Side-chain replacements in a nanobody designed against a terminase small subunit

Our target is a bacterial terminase small subunit, with this sequence: MPESEGRQYLPSFAELVDRLTVDQIKEVLAPSGGGLIADEIRTLENDIDLIIDQQDVTLSARMLRKVIVIAQINLHIWHNKDQMQAEPDRYAELLTMAHQLNGIRNRIKNSLLDDSGDATDAARHTNTETDGLEGWDISL

The starting nanobody, numbered sequentially rather than by an antibody scheme, is: EVQLVESGGGLVQPGRSLTLSCAASGFTISDIAMGWYRQAPGKQRELVAAIDDEFTIYADSVKGRFTISRDNAKNSIYLQMNSLRPEDTALYYCAAFDFNDILEYWGQGTQVTVSS

The predicted pose of the binder on its target:
Amino acid sequence: MPESEGRQYLPSFAELVDRLTVDQIKEVLAPSGGGLIADEIRTLENDIDLIIDQQDVTLSARMLRKVIVIAQINLHIWHNKDQMQAEPDRYAELLTMAHQLNGIRNRIKNSLLDDSGDATDAARHTNTETDGLEGWDISL
Amino acid sequence: EVQLVESGGGLVQPGRSLTLSCAASGFTISDIAMGWYRQAPGKQRELVAAIDDEFTIYADSVKGRFTISRDNAKNSIYLQMNSLRPEDTALYYCAAFDFNDILEYWGQGTQVTVSS
Repeated sequence: MPESEGRQYLPSFAELVDRLTVDQIKEVLAPSGGGLIADEIRTLENDIDLIIDQQDVTLSARMLRKVIVIAQINLHIWHNKDQMQAEPDRYAELLTMAHQLNGIRNRIKNSLLDDSGDATDAARHTNTETDGLEGWDISL
Repeated sequence: EVQLVESGGGLVQPGRSLTLSCAASGFTISDIAMGWYRQAPGKQRELVAAIDDEFTIYADSVKGRFTISRDNAKNSIYLQMNSLRPEDTALYYCAAFDFNDILEYWGQGTQVTVSS
């Protein structure tokens, strides 16, 4: 669980970035609780800055590209949810796609763990199956 | 705190049946997509079955043999596994997917071994 000062560790860079991209989507497309999302975004920004400083993370263009892909995938998953509700005759197809997109997302998060020096066996996502769905990480 | 606890695994002979259970706490399952995944030694984790609202999906390899169900009063999902085969041998995981926050939660898994 992310927590600023007073804890022995912060979540990985990959985890914080993933949460930030989702909160950005929620602030724009599904605001709730007044300013609660904005407060969460500020907390995530602070925690990301702390991780960058504490772990001497060098943000490369390759890492930035991975962040962009995570944001695109999270937006895809978000819209896929809306389509599942709007197109009930395709519900099973779209639910399968959501699980497959999550697999790609986890592959990219694992790659970011390697980049940021957070790579441990315990931090790695094992749900990376994308059987039949390709794209987004073609040259990554 | 979200928790998923699987139970019901075991050693069973081919052709027999098992029922897996997953009790959820920390959230209400009626609003969340839930599923069963499995991972055999040396293989990737694969989707077995999922349930969201009244919709269900199944992997081709289990269609007609496995049934996923939900009991909102017990905040639990189940996997009825009939006509079990040796290739169904795997560690079976309960999973919850919150598509609104794009979060995934996993149980610790329950072992199913189908052997004569």

All the structures and effects we discuss come from a structure prediction model, and real binding may differ.

We begin with the nanobody mutant A33S/F55V. A33, in CDR1, has no steady contact with the target, while F55, in CDR2, lies against target P88 and Y91. The pair ranks better than the start and becomes the current lead. V55 now sits on target Y91 and A92, and S33 just grazes target L95 and H99. A compact side chain may fit this helix more easily than a ring, but we cannot divide the credit between the two replacements.

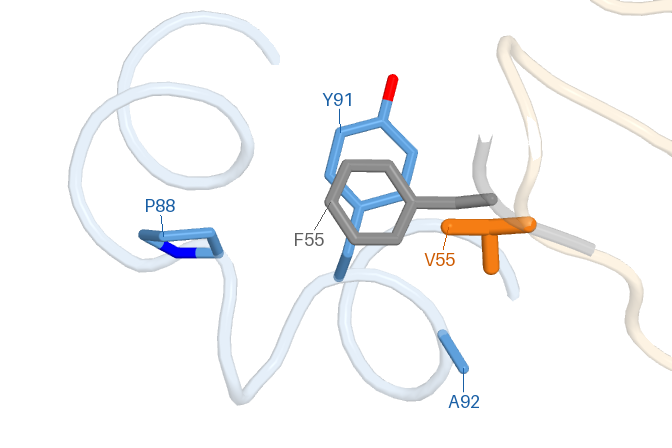
F55V is shown beside target P88, Y91 and A92, with the old side chain in gray, the new one in orange and target residues in blue. In every panel, a dashed line is a polar contact in that particular model; the text goes by what most predictions agree on, which may be fewer bonds.

V55R puts a long, positively charged side chain where valine touches target Y91 and A92. Predicted binding is reduced, so valine stays. Arginine keeps only the Y91 contact, and the binder's framework loses some packing on target T126 and N127. Its flexible chain probably covers this small nonpolar patch less well.

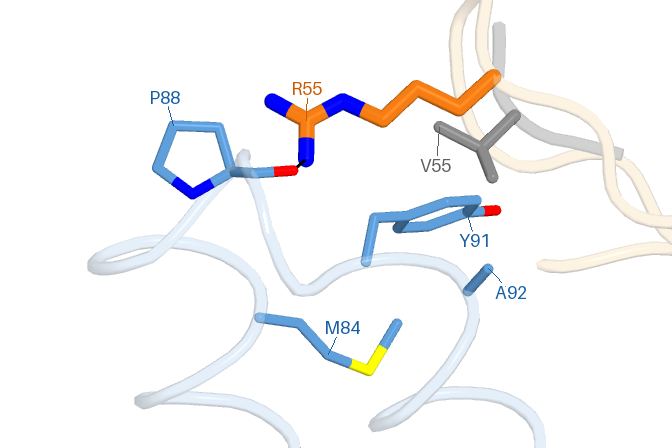
V55R is shown with target M84, P88, Y91 and A92.

Over in CDR3, F99L replaces a ring that rests on target A98. Predicted binding is essentially unchanged, and the current lead keeps F99. Leucine reaches target K81 and M84 instead, while binder F97 picks up target I77 and A98. One set of hydrophobic contacts seems to be traded for another of similar value.

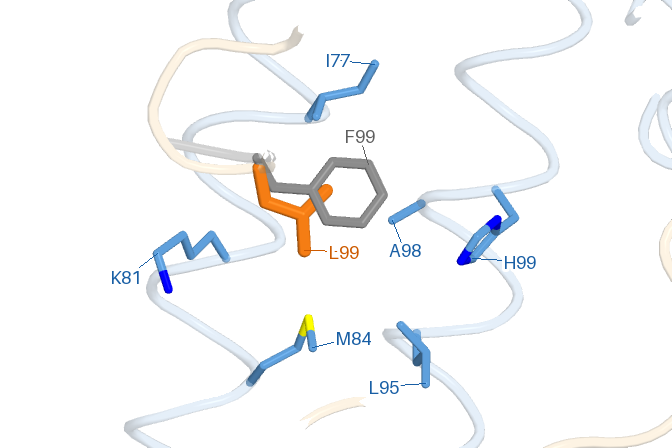
F99L appears among target residues including K81, M84, L95 and A98.

V55E/I102V changes two loops at once. V55 touches target Y91 and A92, while I102, in CDR3, nestles among target V22, N74, I77 and R105 and hydrogen bonds through its backbone to R19 and R105. This mutant comes out behind in the prediction. E55 loses A92, and V102 loses I77 and both backbone bonds. Either a charge on the nonpolar patch or a shorter side chain between the helices could be responsible.

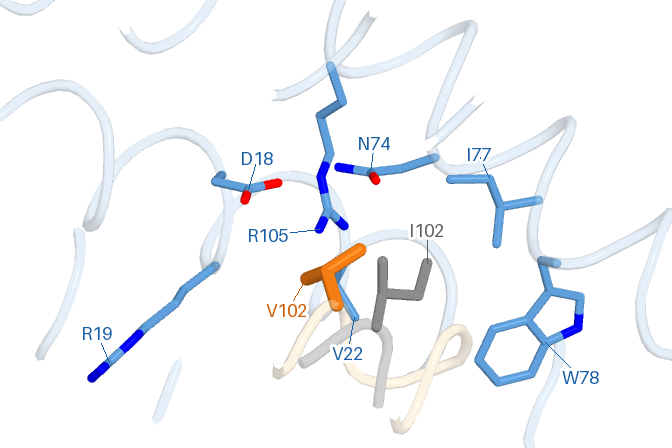
I102V is shown with target residues including R19, V22, N74, I77 and R105.

Now take D53N, which removes the charge from a CDR2 residue that only brushes target Y91. The predicted effect is positive, and we carry N53 forward in the current lead. The asparagine makes a hydrogen bond to Y91. An amide is about the size of a carboxylate but can donate hydrogen bonds as well as accept them, which may suit this spot beside the tyrosine.

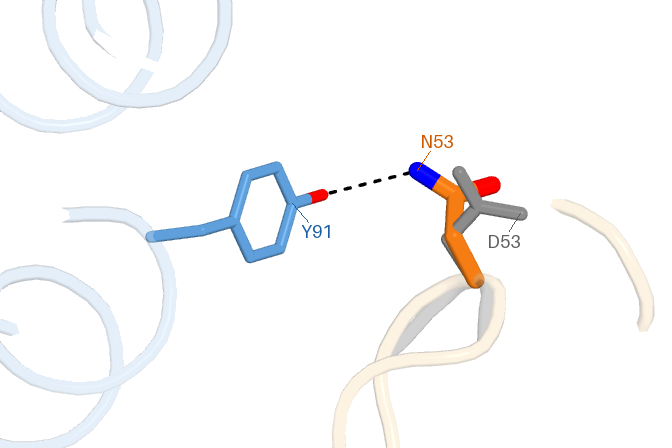
D53N is shown next to target Y91.

In V55L/E104D, we enlarge the valine on target Y91 and A92 and shorten a CDR3 glutamate that hydrogen bonds to target N102, N106 and H125. The mutant ranks about level with the current lead and is not kept. The binder shifts, L55 holds only Y91, and D104 bonds to target H99, N102 and N127. Binder Y37 moves its hydrogen bond from target H99 to T96. The new network apparently makes up for the old one.

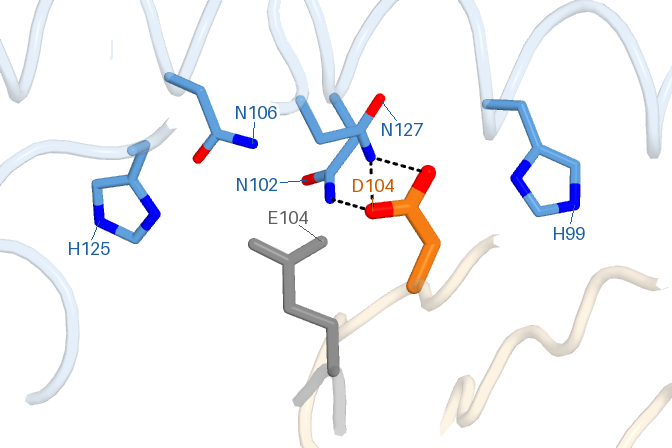
E104D is shown with target H99, N102, N106, H125 and N127.

What about I32Y, at a CDR1 position with no lasting target contact? It comes out ahead in the prediction and joins the current lead. The tyrosine has no lasting contact either, but CDR3 rearranges. Binder F99 gains target N102 and a backbone hydrogen bond to R105, binder N100 gains target W78, and binder I102 lets go of target N74 and I77. The effect may be indirect, through the shape of the loop, though the contacts alone do not explain it.

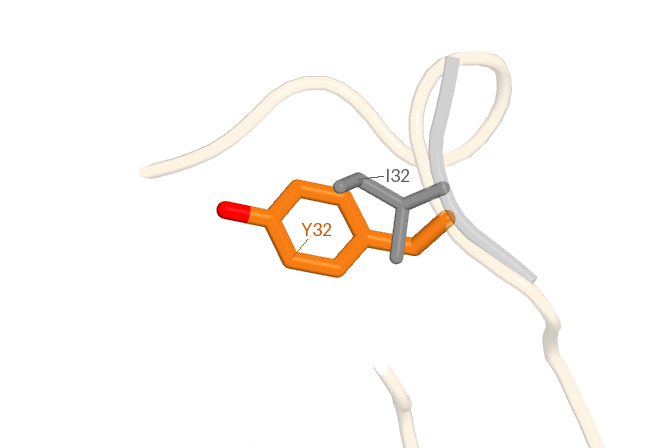
I32Y is shown with no target residue close enough to be drawn.

D52I/F99N makes a polar position nonpolar and a nonpolar one polar. D52, in CDR2, hydrogen bonds to target Y91 and lies against Y91 and L95. F99 covers target A98, H99 and N102, with its backbone bonded to R105. This mutant ranks far worse. The prediction cannot place it reliably on the target, so we have no new contacts to read, and either replacement could be to blame.

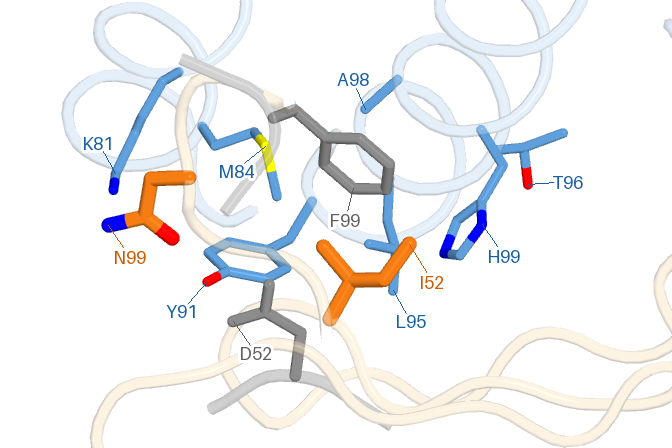
D52I/F99N is laid onto the earlier design's pose, near target residues including Y91, L95, A98 and H99.

D52M changes only the aspartate, the one bonded to target Y91 and touching L95. Predicted binding is sharply reduced. Methionine meets target M84 and Y91 but makes no hydrogen bond, and binder A50 and F99 both come off target H99. The short polar link to Y91 may be helping to hold the binder in register.

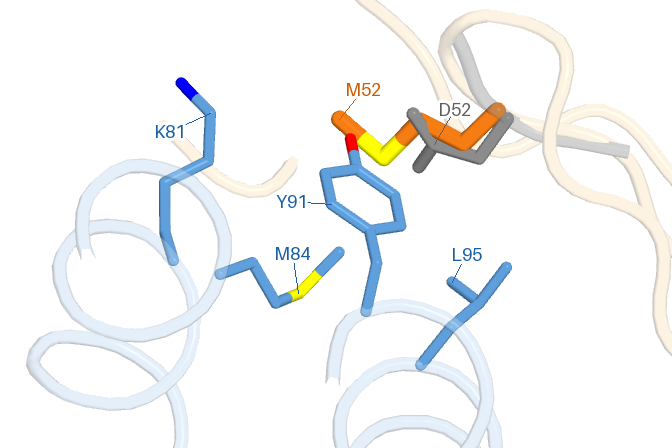
D52M is shown with target K81, M84, Y91 and L95.

Further along CDR2, I57H replaces an isoleucine that spans target A92, L95 and T96. The predicted effect is strongly negative. Histidine loses that whole patch and touches target Y91 instead. The helix presents methyl groups here, which probably match a branched hydrocarbon much better than a flat, polar ring.

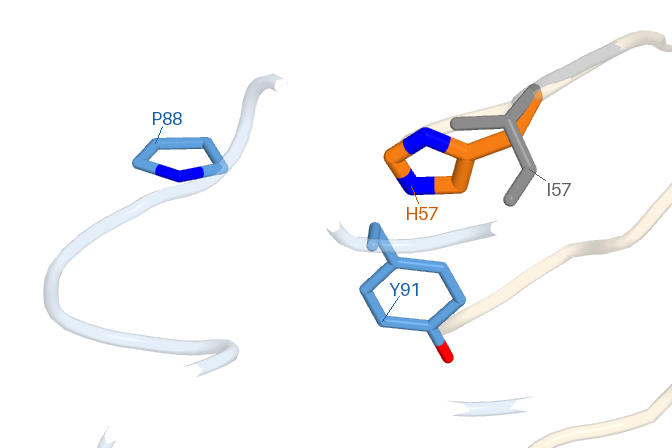
I57H is shown near target P88 and Y91, with the old binder laid onto the new pose.

I57Y/D98Y puts a tyrosine at the same position over target A92, L95 and T96, and another in CDR3, where D98 has no regular partner on the target. It falls far behind the current lead in the prediction. The binder shifts, Y57 only skims A92, and Y98 still finds no steady partner. The ring at 57 may be too bulky, although a change at 98 could also disturb its loop.

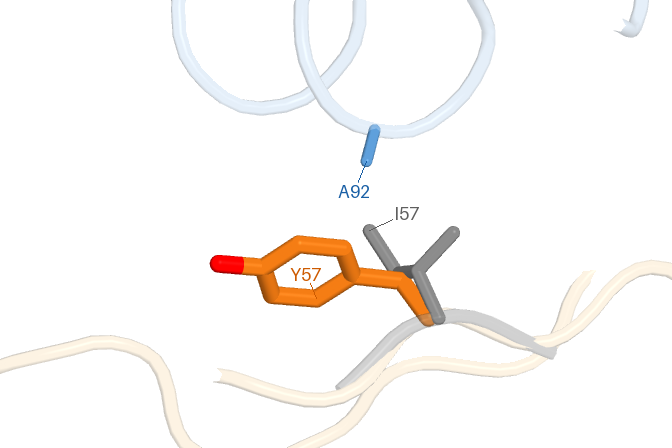
I57Y is shown by target A92, with the old binder laid onto the new pose.

Next comes A50Q/N100M. A50, in CDR2, sits against target H99, and N100, in CDR3, against target W78 and K81. The pair ranks much worse. Q50 contacts target Y91 and L95 instead, M100 contacts target K26 and W78, and framework L47 loses target H99. Glutamine may need more room than there is beside that histidine, but we cannot separate its effect from the methionine's.

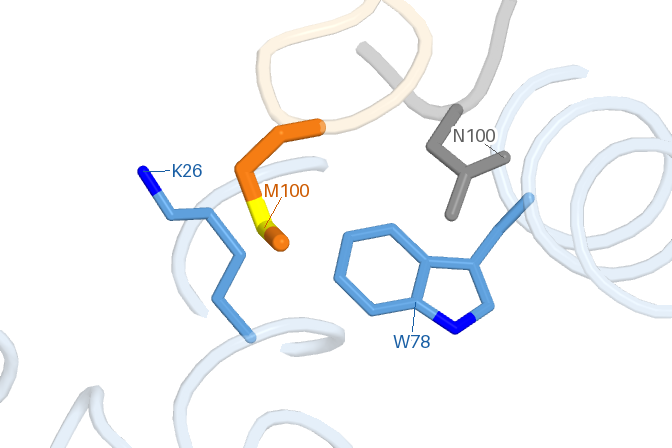
N100M is shown with target K26 and W78, with the old binder laid onto the new pose.

F97L takes the aromatic ring away from a CDR3 residue that leans on target H99. Predicted binding is greatly reduced. Leucine still touches H99 and even adds target N102, but binder F99 loses N102 and its backbone bond to target R105, and binder N100 loses target W78. The ring probably supports the rest of CDR3 as well as meeting the histidine.

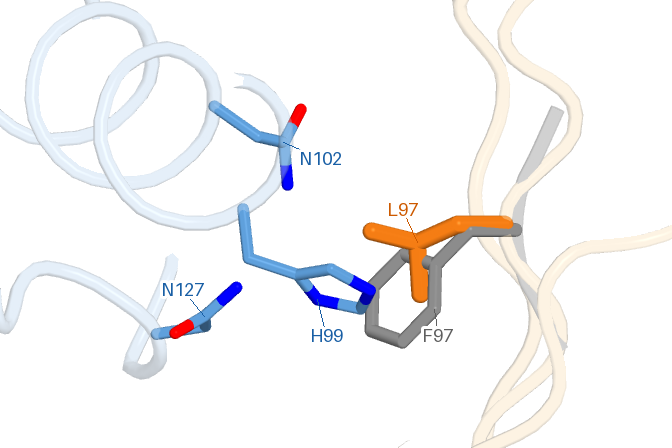
F97L is shown with target H99, N102 and N127.

With I57Q/N100V, we replace the isoleucine on target A92, L95 and T96 and the asparagine on target W78 and K81. The predicted effect is large and negative. Q57 retains only A92, and V100 makes just glancing contacts. The valine may contribute, but as with histidine and tyrosine at 57, losing L95 and T96 goes with a much lower rank.

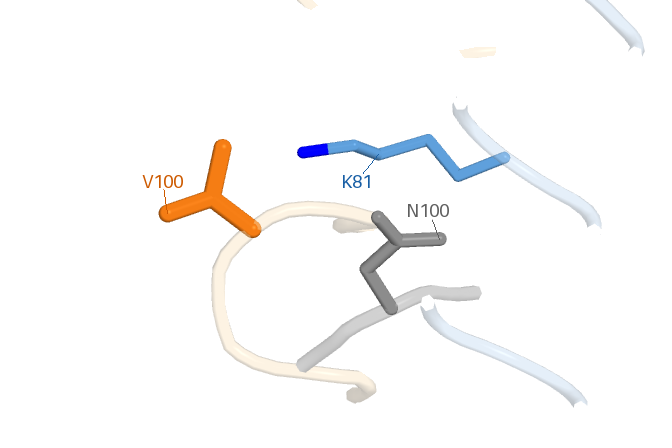
N100V is shown near target K81, with the old binder laid onto the new pose.

S33Y/F99E enlarges the serine that grazes target L95 and H99, and puts an acid in place of the ring on target A98, H99 and N102. It ranks far below the current lead. No dependable arrangement of the complex emerges, so any reason is a guess. Tyrosine could crowd the helix, or glutamate could be costly to bury.

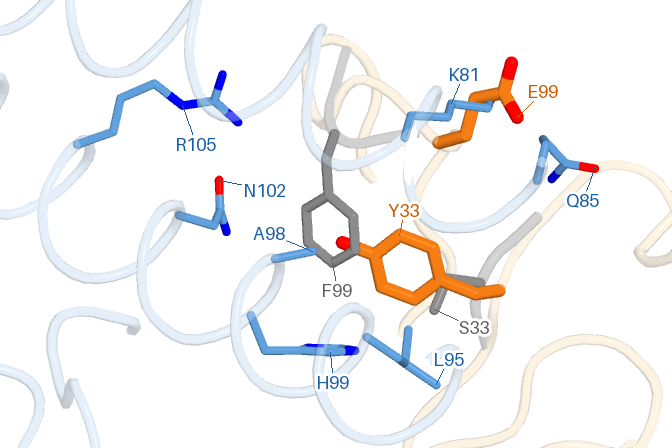
S33Y/F99E is laid onto the earlier design's pose, near target residues including L95, A98, H99, N102 and R105.

A50N swaps the methyl group that touches target H99 for a larger, polar side chain. This one comes out behind in the prediction. Asparagine hydrogen bonds to H99 and also reaches target L95, yet binder N53 loses its packing on target Y91, and binder F99 loses target N102 and R105. The added bulk seems to cost the neighbouring contacts more than the new bond returns.

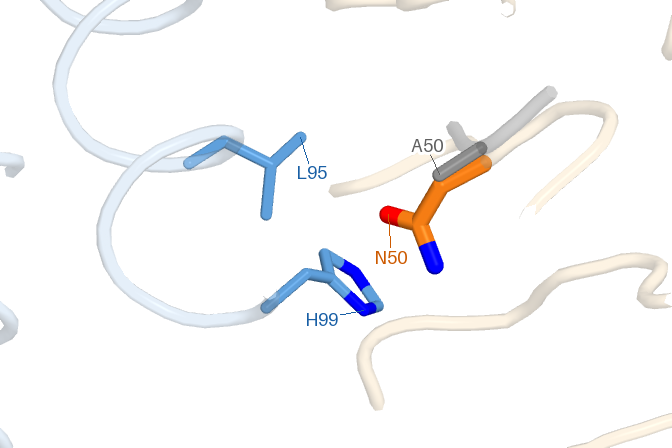
A50N is shown with target L95 and H99.

D52L offers a side chain shaped much like the aspartate that bonds to target Y91 and rests on Y91 and L95. Predicted binding is heavily reduced. Leucine keeps the packing on both residues but cannot make the hydrogen bond, and little else changes beyond binder Y37 losing its packing on target H99. Together with the methionine and isoleucine mutants, this suggests that position 52 needs its polar group.

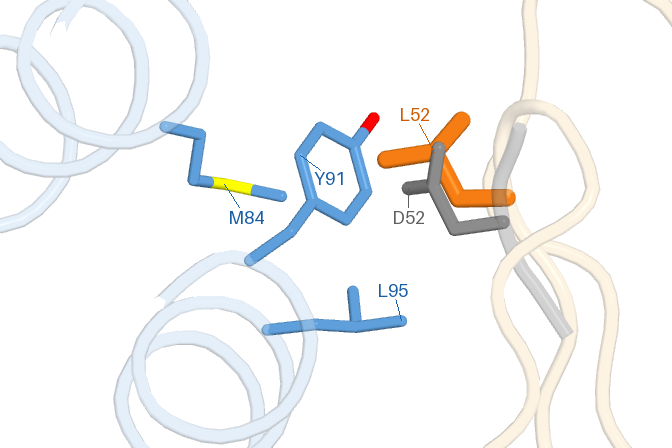
D52L is shown with target M84, Y91 and L95.

V55I/E104D adds a carbon to the valine on target Y91 and A92, and removes one from the glutamate bonded to target N102 and N106. It ranks worse than the current lead. I55 keeps both partners, while D104 bonds only to N102. Shorter reach is a plausible cause, since the earlier mutant with D104 found other partners and held level, but neither mutant tests that replacement alone.

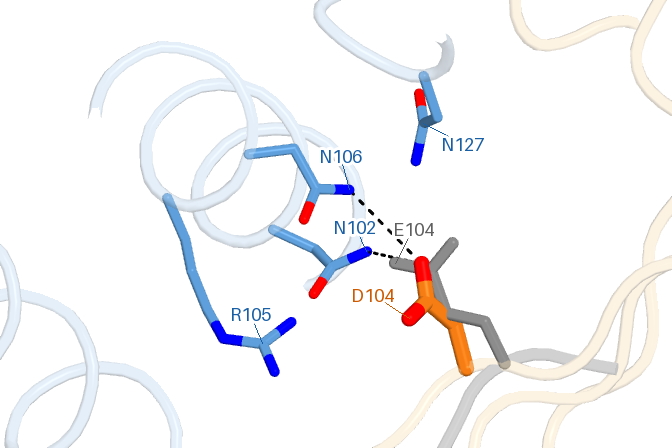
E104D is shown with target N102, R105, N106 and N127.

The best design overall therefore carries I32Y/A33S/D53N/F55V. It ranks far better than the start, and its interface is predicted with confidence. Its sequence is: EVQLVESGGGLVQPGRSLTLSCAASGFTISDYSMGWYRQAPGKQRELVAAIDNEVTIYADSVKGRFTISRDNAKNSIYLQMNSLRPEDTALYYCAAFDFNDILEYWGQGTQVTVSS

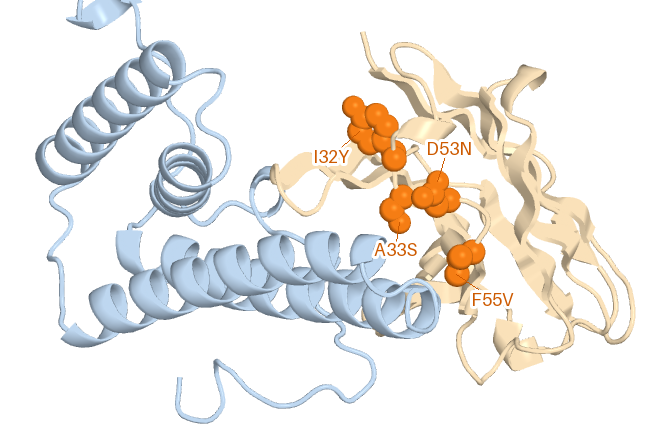
The whole final complex is shown with the target in pale blue, the binder in pale orange and the side chains that differ from the start as orange spheres.

So what does this target want from a binder? Along the target helix that carries Y91, L95 and H99, the predictions favor a hydrogen-bonding aspartate at binder position 52, a neutral amide at 53 and a branched, nonpolar isoleucine at 57. Compact valine suits 55, though its gain comes paired with serine at 33. Around target H99, they favor the binder's small A50 and aromatic F97, backed by framework Y37 and L47.

In CDR3, the favored design keeps hydrophobic side chains at 99, where leucine does about as well as phenylalanine, and at 102. Its D101 forms a salt bridge with target K26, and its E104 reaches target N102 and N106. The framework meets the target loop from T126 to T128, and tyrosine is preferred at binder position 32 even without a steady contact.

The predictions weigh against nonpolar replacements at binder position 52, long charged side chains at 55, rings or polar groups at 57, extra bulk at 50 and loss of the ring at 97. At these positions, gaining a new contact rarely makes up for disturbing those already in place.